The target was a glycoside-hydrolase family GH114 TIM-barrel domain-containing protein from Actinomycetota.

Target sequence: MRLTGLFLALALAVSGCAADATRPTTNVSAAAGTSSPAPEVSPQATTPLARIWKPTQGLSWQLQYVGALAATDAQVVDLDGVETTKAQVATLHAQGKKVICYFSAGSWENWRPDRKKFPKSAIGKKLDGWPDERWLDIRQLKRLMPIMSKRLDQCRDKGFDAVDPDNMDGYANAPTGFPLKSKHSLAYLKALAKAAHARGLAIGLKNALALLPKATSAVEFAVNEQCLQYHECGVYAGFVAAGKPVFHVEYSGTIAGICAARPAGFSTVRKHLNLDAWAQYC

Starting minibinder sequence: GPRRPLTEEEQEAHDQFLAVIKLFEELKTAGKLDLELAEQFLKVIRAYRAEAKEKKFPEQFVIGADVGLEEVEPVYEIIKEGGKEEYRRKYAKR

Backbone model:
């Protein structure tokens, strides 16, 4: 392989790097910020707007989709929106926790109660590794948004604080059965964000890293899987600089290695792939 | 959901890339980089990125390569502009 030859050439160059001499030195640094004023008018006295939760960096989080919900010290819990009851959300709120409502926005799941509401023309090929899920044609916003709005209603009515819309990265997972591009995911995310915010729900960008340059202002947080495993975490630098948290999970590596490598501002947990109750924290 | 398992070819290429990144970090903190060596790291990461695109490997390959370049390029520029003394002052451990 041509690439293997380049790796070997690099290894040979490093082997020729013999001893050297160095001297210690010291340095300093600086930073900056900005502000603006604004007047306001137009009181709205009749309808209290629900405050959308603004998650902060450094919150601990748990996600559990398998087994009875276990007790946790995590400040934020990400749970399946259909299987989780209103009473369970209320119990977690009584413990001072915030609760994120998981649902798949980008795939059709053959076991969900609303599975028959999806137009057949919007149901594509199987997800690689997930035989009970098929990619959705997210270009069909007018057909999908009524279905997803009802899922958002359910998240709101159960008392969830935010939503975690999964499978937004079909553009990166060919073949899906549709000519999906990242612009289609971005338009869909913006539609979901508008609908979630209208319901008092915060929303996250789940994976779909190509969207980050244009999606950062539209969401309150990100959810990331495996960015340390694939050396991708640096793409969140702008997102974190904007003050927004990344709820981050790894399925491999030691907790010590994960904690040493995770970026500042990340809320990192080590989990089993099946997302049972087991978790390791920094 | 978790990323699909990599093919054997994809896994081999990815393992080699991570080894390059680890080696870069070790040499950077040890103060052992020079301009020529930093150029070689850039060349290897760019070639890895190009192969990932050519073979249509999953997007994490290109994203990871771009992150790697963003880590190496500033160090290369410091060595190029300010020499080994400036680089070692900023990045090297005793």
């Amino acid at each position: 392989m041509r690439l293997t030859g380049l790796f070997l050439a690099l290894a040979l160059a490093v082997s020729g790097c013999a001893a050297d001499a160095t001297r210690p030195t010291t340095n300093v640094s600086a930073a900056a910020g900005t502000s603006s004023p604004a007047p306001e008018v137009s009181p709205q006295a009749t309808t209290p707007l629900a405050r959308i939760w603004k998650p902060t960096q450094g919150l601990s989080w748990q996600l559990q989709y398998v087994g009875a919900l276990a007790a946790t010290d995590a400040q934020v819990v990400d749970l399946d929106g259909v299987e989780t009851t209103k009473a369970q959300v209320a119990t977690l709120h009584a413990q001072g926790k915030k609760v994120i409502c998981y649902f798949s926005a980008g795939s059709w799941e053959n076991w969900r109660p609303d599975r028959k509401k999806f137009p057949k023309s919007a149901i594509g090929k199987k997800l690689d590794g997930w035989p009970d899920e098929r990619w959705l044609d997210i270009r069909q916003l007018k057909r999908l948004m009524p279905i997803m709005s009802k899922r958002l209603d359910q998240c709101r009515d159960k008392g969830f604080d935010a939503v975690d819309p999964d499978n937004m990265d079909g553009y990166a997972n060919a073949p899906t059965g549709f000519p999906l591009k990242s612009k289609h995911s971005l338009a869909y995310l913006k539609a979901l964000a508008k609908a979630a915010h209208a319901r008092g729900l915060a929303i996250g960008l789940k994976n779909a890293l190509a969207l980050l340059p244009k999606a950062t202002s539209a969401v309150e947080f990100a959810v990331n899987e495996q960015c340390l495993q694939y050396h991708e975490c640096g793409v969140y630098a702008g997102f974190v600089a904007a003050g927004k948290p990344v709820f981050h999970v790894e399925y491999s590596g030691t907790i010590a290695g994960i904690c040493a490598a995770r970026p500042a501002g990340f809320s990192t947990v080590r989990k089993h792939l099946n997302l049972d109750a087991w978790a390791q924290y920094c | 959901g978790p990323r699909r398992p990599l093919t054997e070819e994809e896994q081999e290429a990815h393992d080699q890339f991570l080894a390059v990144i680890k080696l870069f970090e070790e040499l950077k903190t040890a103060g052992k980089l020079d301009l020529e060596l930093a150029e070689q790291f850039l060349k290897v990461i760019r070639a890895y990125r190009a192969e990932a695109k050519e073979k249509k490997f999953p997007e994490q390959f290109v994203i990871g390569a771009d992150v790697g370049l963003e880590e190496v390029e500033p160090v290369y520029e410091i060595i190029k502009e300010g020499g080994k003394e400036e680089y070692r002052r900023k990045y090297a451990k005793r």

Every complex described here was modelled, so both structures and binding outcomes are predictions rather than measurements.

The first mutant changed arginine 89 to glutamate in the binder's fourth helix, where the arginine only grazed target Asn27. It scored about level with the starting sequence, which remained the parent. Glu89 found no lasting partner, suggesting that charge mattered little so far out on the rim.

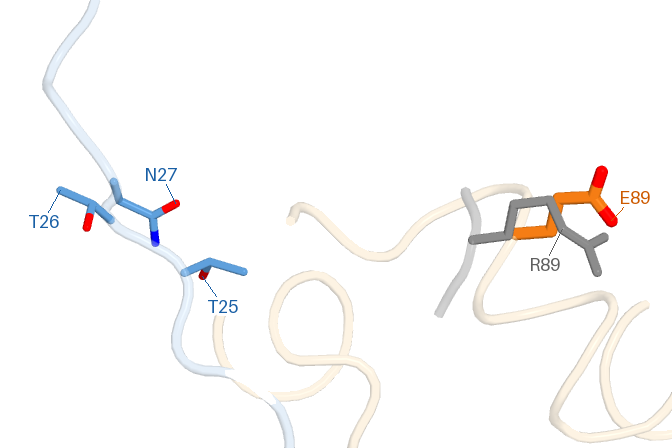
Arginine 89 to glutamate near target Thr25, Thr26 and Asn27, with the old side chain gray, the new one orange and target residues blue. These views use one predicted model apiece and draw its polar contacts as dashes; a bond that most other predictions lack is treated as absent in the text.

The next mutant paired valine 44 to histidine with glycine 64 to leucine. In helix 2, Val44 rested against target Leu6, Phe7 and Leu10, while Gly64 in helix 3 brushed target Tyr230, His231 and Glu232. The pair scored far below the parent sequence and was dropped. No reliable binding arrangement emerged, so there were no contacts to read. A polar histidine may have suited the greasy patch poorly, or leucine may have crowded a tight space.

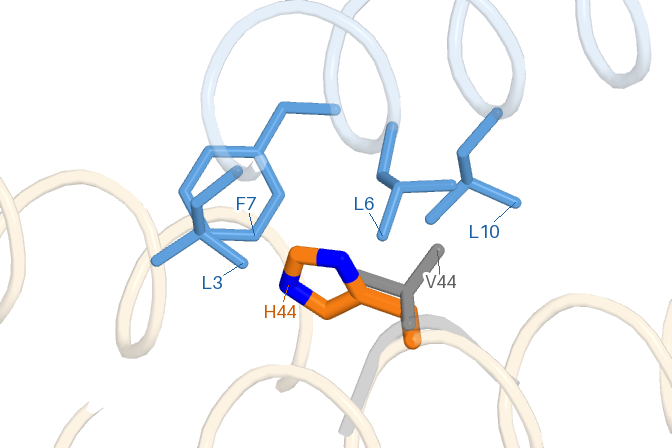
Valine 44 to histidine, overlaid on the parent's pose, with target Leu3, Leu6, Phe7 and Leu10.

Arginine 4 to lysine came with valine 44 to threonine. Arg4, in the binder's N-terminal loop, formed a salt bridge with target Asp128, and Val44 sat on the hydrophobic patch just described. This mutant was predicted to bind more weakly and was set aside. Lys4 preserved the bridge, whereas Thr44 held target Phe7 and Leu10 but lost Leu6. Putting a hydroxyl among nonpolar groups was the likelier cost, though neither swap was tested alone.

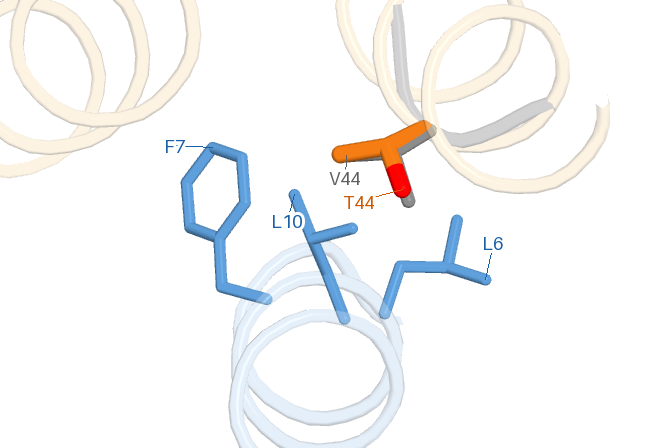
Valine 44 to threonine beside target Leu6, Phe7 and Leu10.

Another mutant combined valine 67 to threonine with arginine 89 to asparagine. Val67, in helix 3, nestled against target His231, Glu232 and Gly234, while Arg89 skimmed target Asn27. It scored far below the parent sequence, which stayed in place. The binder shifted: Thr67 retained only target His231, Asn89 had no stable contact, and binder Gln60 left target Glu232. Position 67 probably needed a nonpolar side chain to seat the helix.

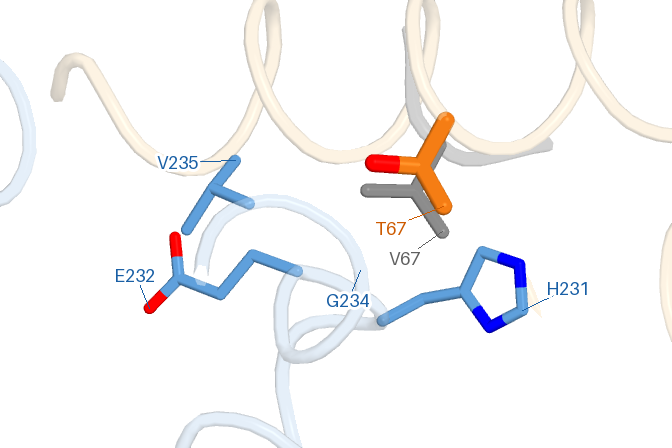
Valine 67 to threonine with target His231, Glu232, Gly234 and Val235.

Alanine 47 to asparagine altered a helix 2 residue just within reach of target Leu3 and Leu6. Predicted binding was essentially unchanged, and the swap was not kept. Asn47 leaned on target Leu6, but a polar amide presumably gained little from a leucine.

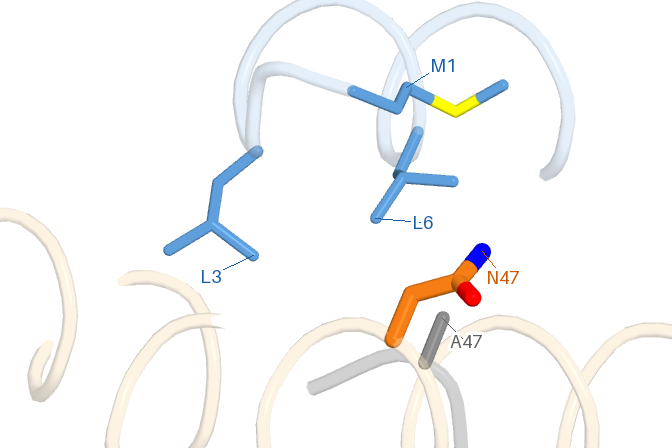
Alanine 47 to asparagine near target Met1, Leu3 and Leu6.

In helix 1, leucine 18 to methionine replaced a side chain that made only glancing contact with target Gln229 and His231. The mutant scored above the parent sequence and took its place. Met18 settled against target His231, probably because its longer, unbranched chain could reach a ring that leucine only approached.

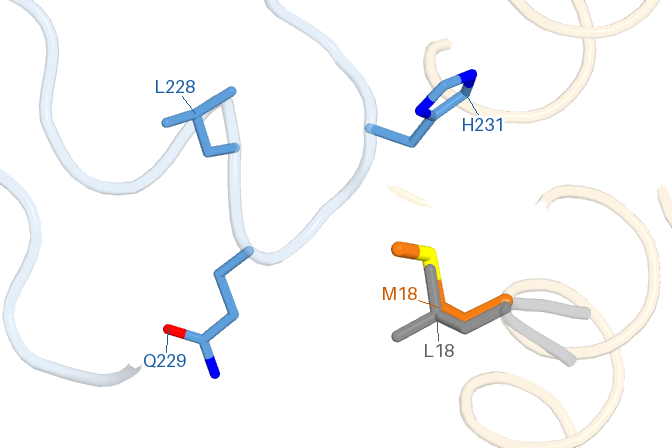
Leucine 18 to methionine beside target Leu228, Gln229 and His231.

On this Met18 background, arginine 4 to glutamate was joined by glutamate 71 to valine. Arg4 had paired with target Asp128, and Glu71 in helix 3 had hydrogen-bonded to target His231. Predicted binding was far weaker, and both swaps were discarded. The binder moved, bringing Val71 onto target Gly238 and leaving Glu4 grazing target His231. Its first two residues lost their hold on target Asp166, Glu225 and Trp130. Repulsion between Glu4 and target Asp128, loss of the hydrogen bond, or both could have unseated it.

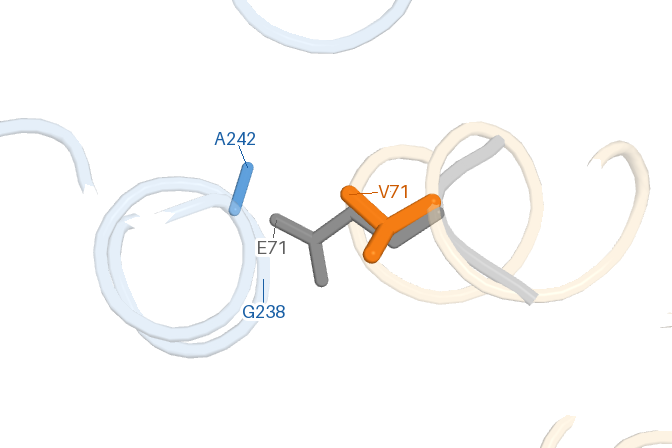
Glutamate 71 to valine, with the parent binder overlaid on the new pose, near target Gly238 and Ala242.

Leucine 23 to phenylalanine and glutamate 59 to glutamine were tried together. Leu23 in helix 1 touched target Val14, and Glu59 in helix 3 touched target Ala172. The mutant scored on a par with the parent sequence and was not adopted. Both new residues kept the same partners, so the larger ring and the missing charge appeared to be tolerated without benefit.

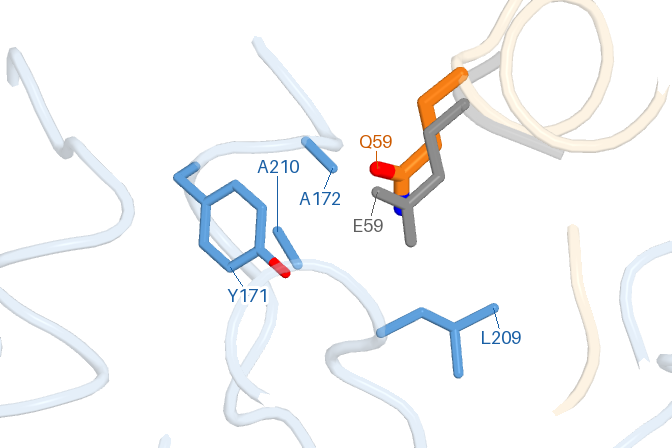
Glutamate 59 to glutamine among target Tyr171, Ala172, Leu209 and Ala210.

Next came glycine 1 to lysine with lysine 32 to glutamate. Gly1 hydrogen-bonded through its backbone to target Asp166 and Glu225, while Lys32, in a loop, scarcely reached target Ala18. Predicted to bind more tightly, this mutant became the parent sequence. Lys1 kept the backbone bonds and added salt bridges to target Glu133 and Asp166, a hydrogen bond to Tyr102, and packing against Leu127, Trp130 and Asn167. Glu32 remained marginal. The swaps were not separated, but the contacts pointed to Lys1, whose hydrocarbon stem and charged tip suited a pocket both aromatic and acidic.

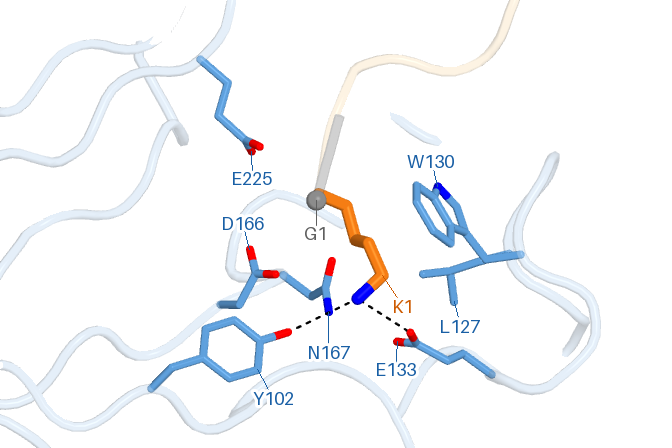
Glycine 1 to lysine amid target Tyr102, Leu127, Trp130, Glu133, Asp166, Asn167 and Glu225.

Lysine 1 to glycine and methionine 18 to leucine then replaced the side chains occupying that pocket and resting on target His231. The result scored below the parent sequence, so Lys1 and Met18 stayed. Gly1 made only backbone bonds, and Leu18 again fell short of firm contact. Binder Leu6 picked up target Tyr230, apparently too little to compensate.

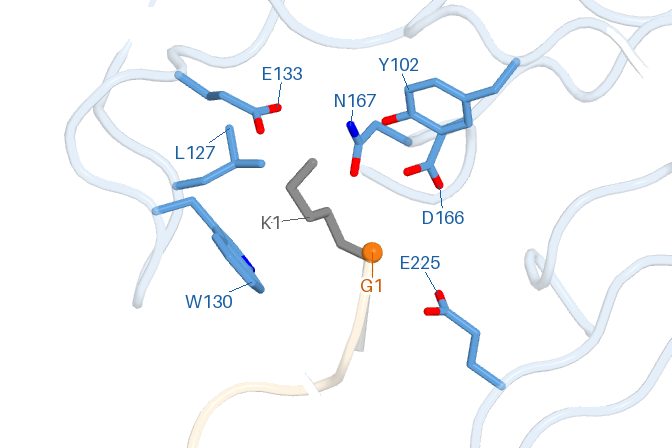
Lysine 1 to glycine with target Tyr102, Trp130, Glu133, Asp166 and Glu225.

Lysine 1 to phenylalanine was paired with glutamate 59 to alanine, changing the pocket residue and the neighbour of target Ala172. This mutant was predicted to bind far more weakly and was rejected. It could not be placed on the target with any certainty, leaving no contacts to explain the loss. A rigid, uncharged ring plausibly fitted badly among the pocket's carboxylates, although Ala59 may have contributed.

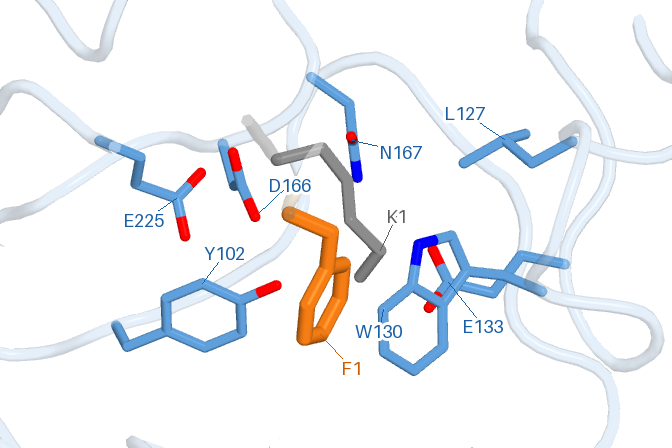
Lysine 1 to phenylalanine near target Tyr102, Leu127, Trp130, Glu133 and Asp166.

Lysine 1 to methionine arrived with glutamine 60 to lysine. Lys1 had bridged target Glu133 and Asp166, while Gln60 in helix 3 lay against target Tyr230 and Glu232. The mutant scored far below the parent sequence and went no further. Met1 kept the backbone bonds and target Trp130 but lost the salt bridges and the bond to Tyr102, and Lys60 held only target Tyr230. Length without charge seemed insufficient at position 1, though the second swap may have shared the blame.

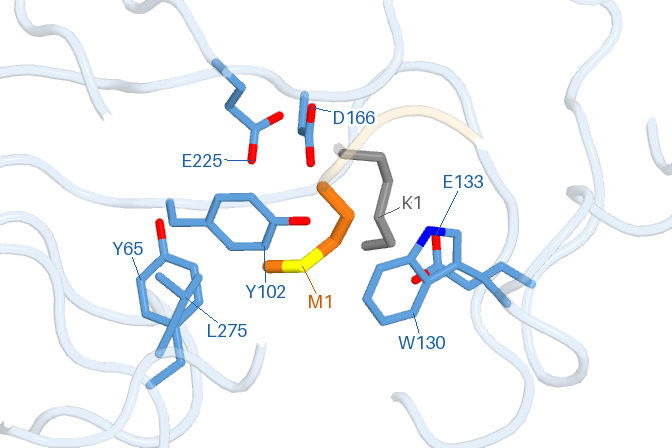
Lysine 1 to methionine among target Tyr65, Tyr102, Trp130, Glu133, Asp166 and Glu225.

Arginine 4 to valine and glutamate 51 to lysine changed the partner of target Asp128 and a helix 2 residue touching target Leu3. Predicted binding hardly differed, and the parent sequence was retained. In a shifted pose, Val4 still touched target Asp128, Lys51 had no regular partner, and binder Arg3 and Leu6 gained packing on target Gln226 and Tyr230, respectively. The salt bridge at position 4 thus looked dispensable, perhaps offset by these contacts.

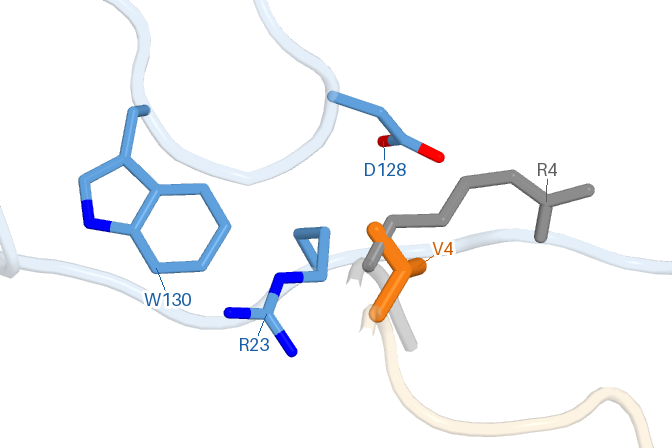
Arginine 4 to valine beside target Arg23, Asp128 and Trp130.

Valine 67 to isoleucine enlarged the residue lying on target His231, Glu232 and Gly234. It scored much like the parent sequence and was not carried forward. Ile67 kept those contacts and reached target Val235. Set beside the threonine mutant, this suggested that nonpolar character mattered more here than exact size.

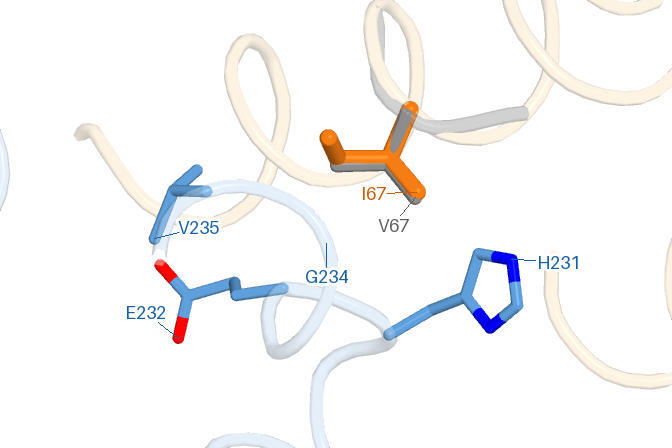
Valine 67 to isoleucine against target His231, Glu232, Gly234 and Val235.

Glutamine 40 to leucine was combined with glutamate 70 to lysine. Gln40 in helix 2 lightly brushed target Leu10, and Glu70 in helix 3 had no persistent contact. The mutant scored above the parent sequence, and both swaps were kept. Leu40 packed against target Ala9 and Leu10, while Lys70 stayed unengaged. Elsewhere, binder Lys1 lost target Asn167, and binder Glu59 came near the like-charged target Asp169. Wider hydrophobic packing probably outweighed these changes, though a longer-range charge effect from Lys70 could not be excluded.

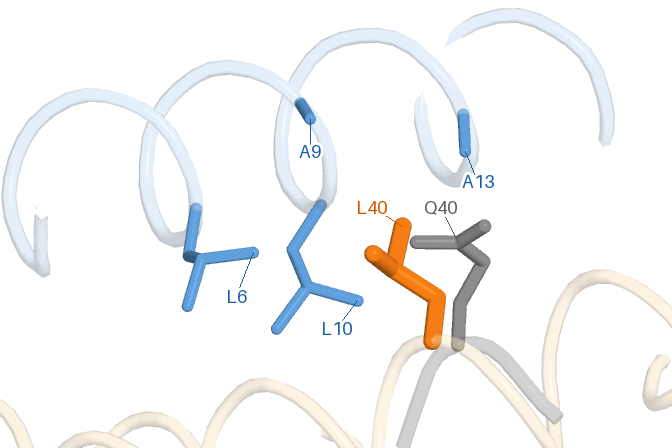
Glutamine 40 to leucine alongside target Leu6, Ala9, Leu10 and Ala13.

That mutant was the best overall and scored far above the start, with a confidently modelled interface. It carried glycine 1 to lysine, leucine 18 to methionine, lysine 32 to glutamate, glutamine 40 to leucine and glutamate 70 to lysine.

Final sequence: KPRRPLTEEEQEAHDQFMAVIKLFEELKTAGELDLELAELFLKVIRAYRAEAKEKKFPEQFVIGADVGLKEVEPVYEIIKEGGKEEYRRKYAKR

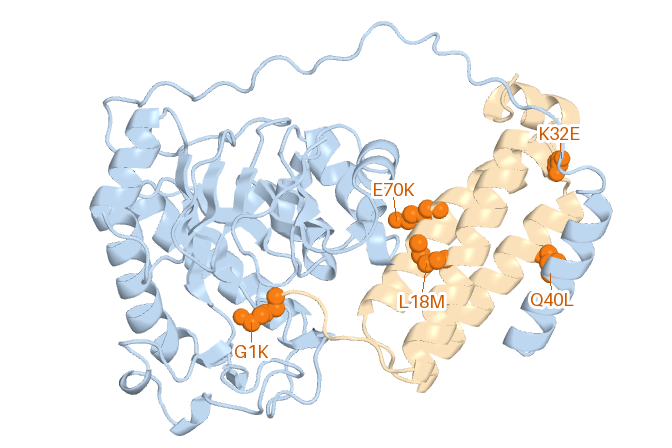
The final complex, with the target pale blue, the binder pale orange and side chains that differ from the start as orange spheres.

Taken together, the predictions favored a binder that held three parts of this target. At the pocket around target Trp130, Glu133 and Asp166, they favored a long, positive lysine at position 1, followed by Pro2 on target Trp130 and Arg3 bridging to target Glu232. Around target Tyr230 to Gly234, they favored methionine at 18 and valine or isoleucine at 67, alongside the binder's nonpolar Phe17, Ile21 and Ile63 and polar His14, Gln60 and Glu71. Along the target helix from Leu3 to Val14, they favored a hydrophobic binder face that included Val20, Leu40 and Val44.

The choices to avoid, all inferred from paired swaps, were uncharged residues at binder position 1, polar ones at 44 or 67, and possibly glutamate at 4, lysine at 60, bulk at 64 or valine at 71. Swaps at positions 23, 47, 51 and 89 brought no predicted gain.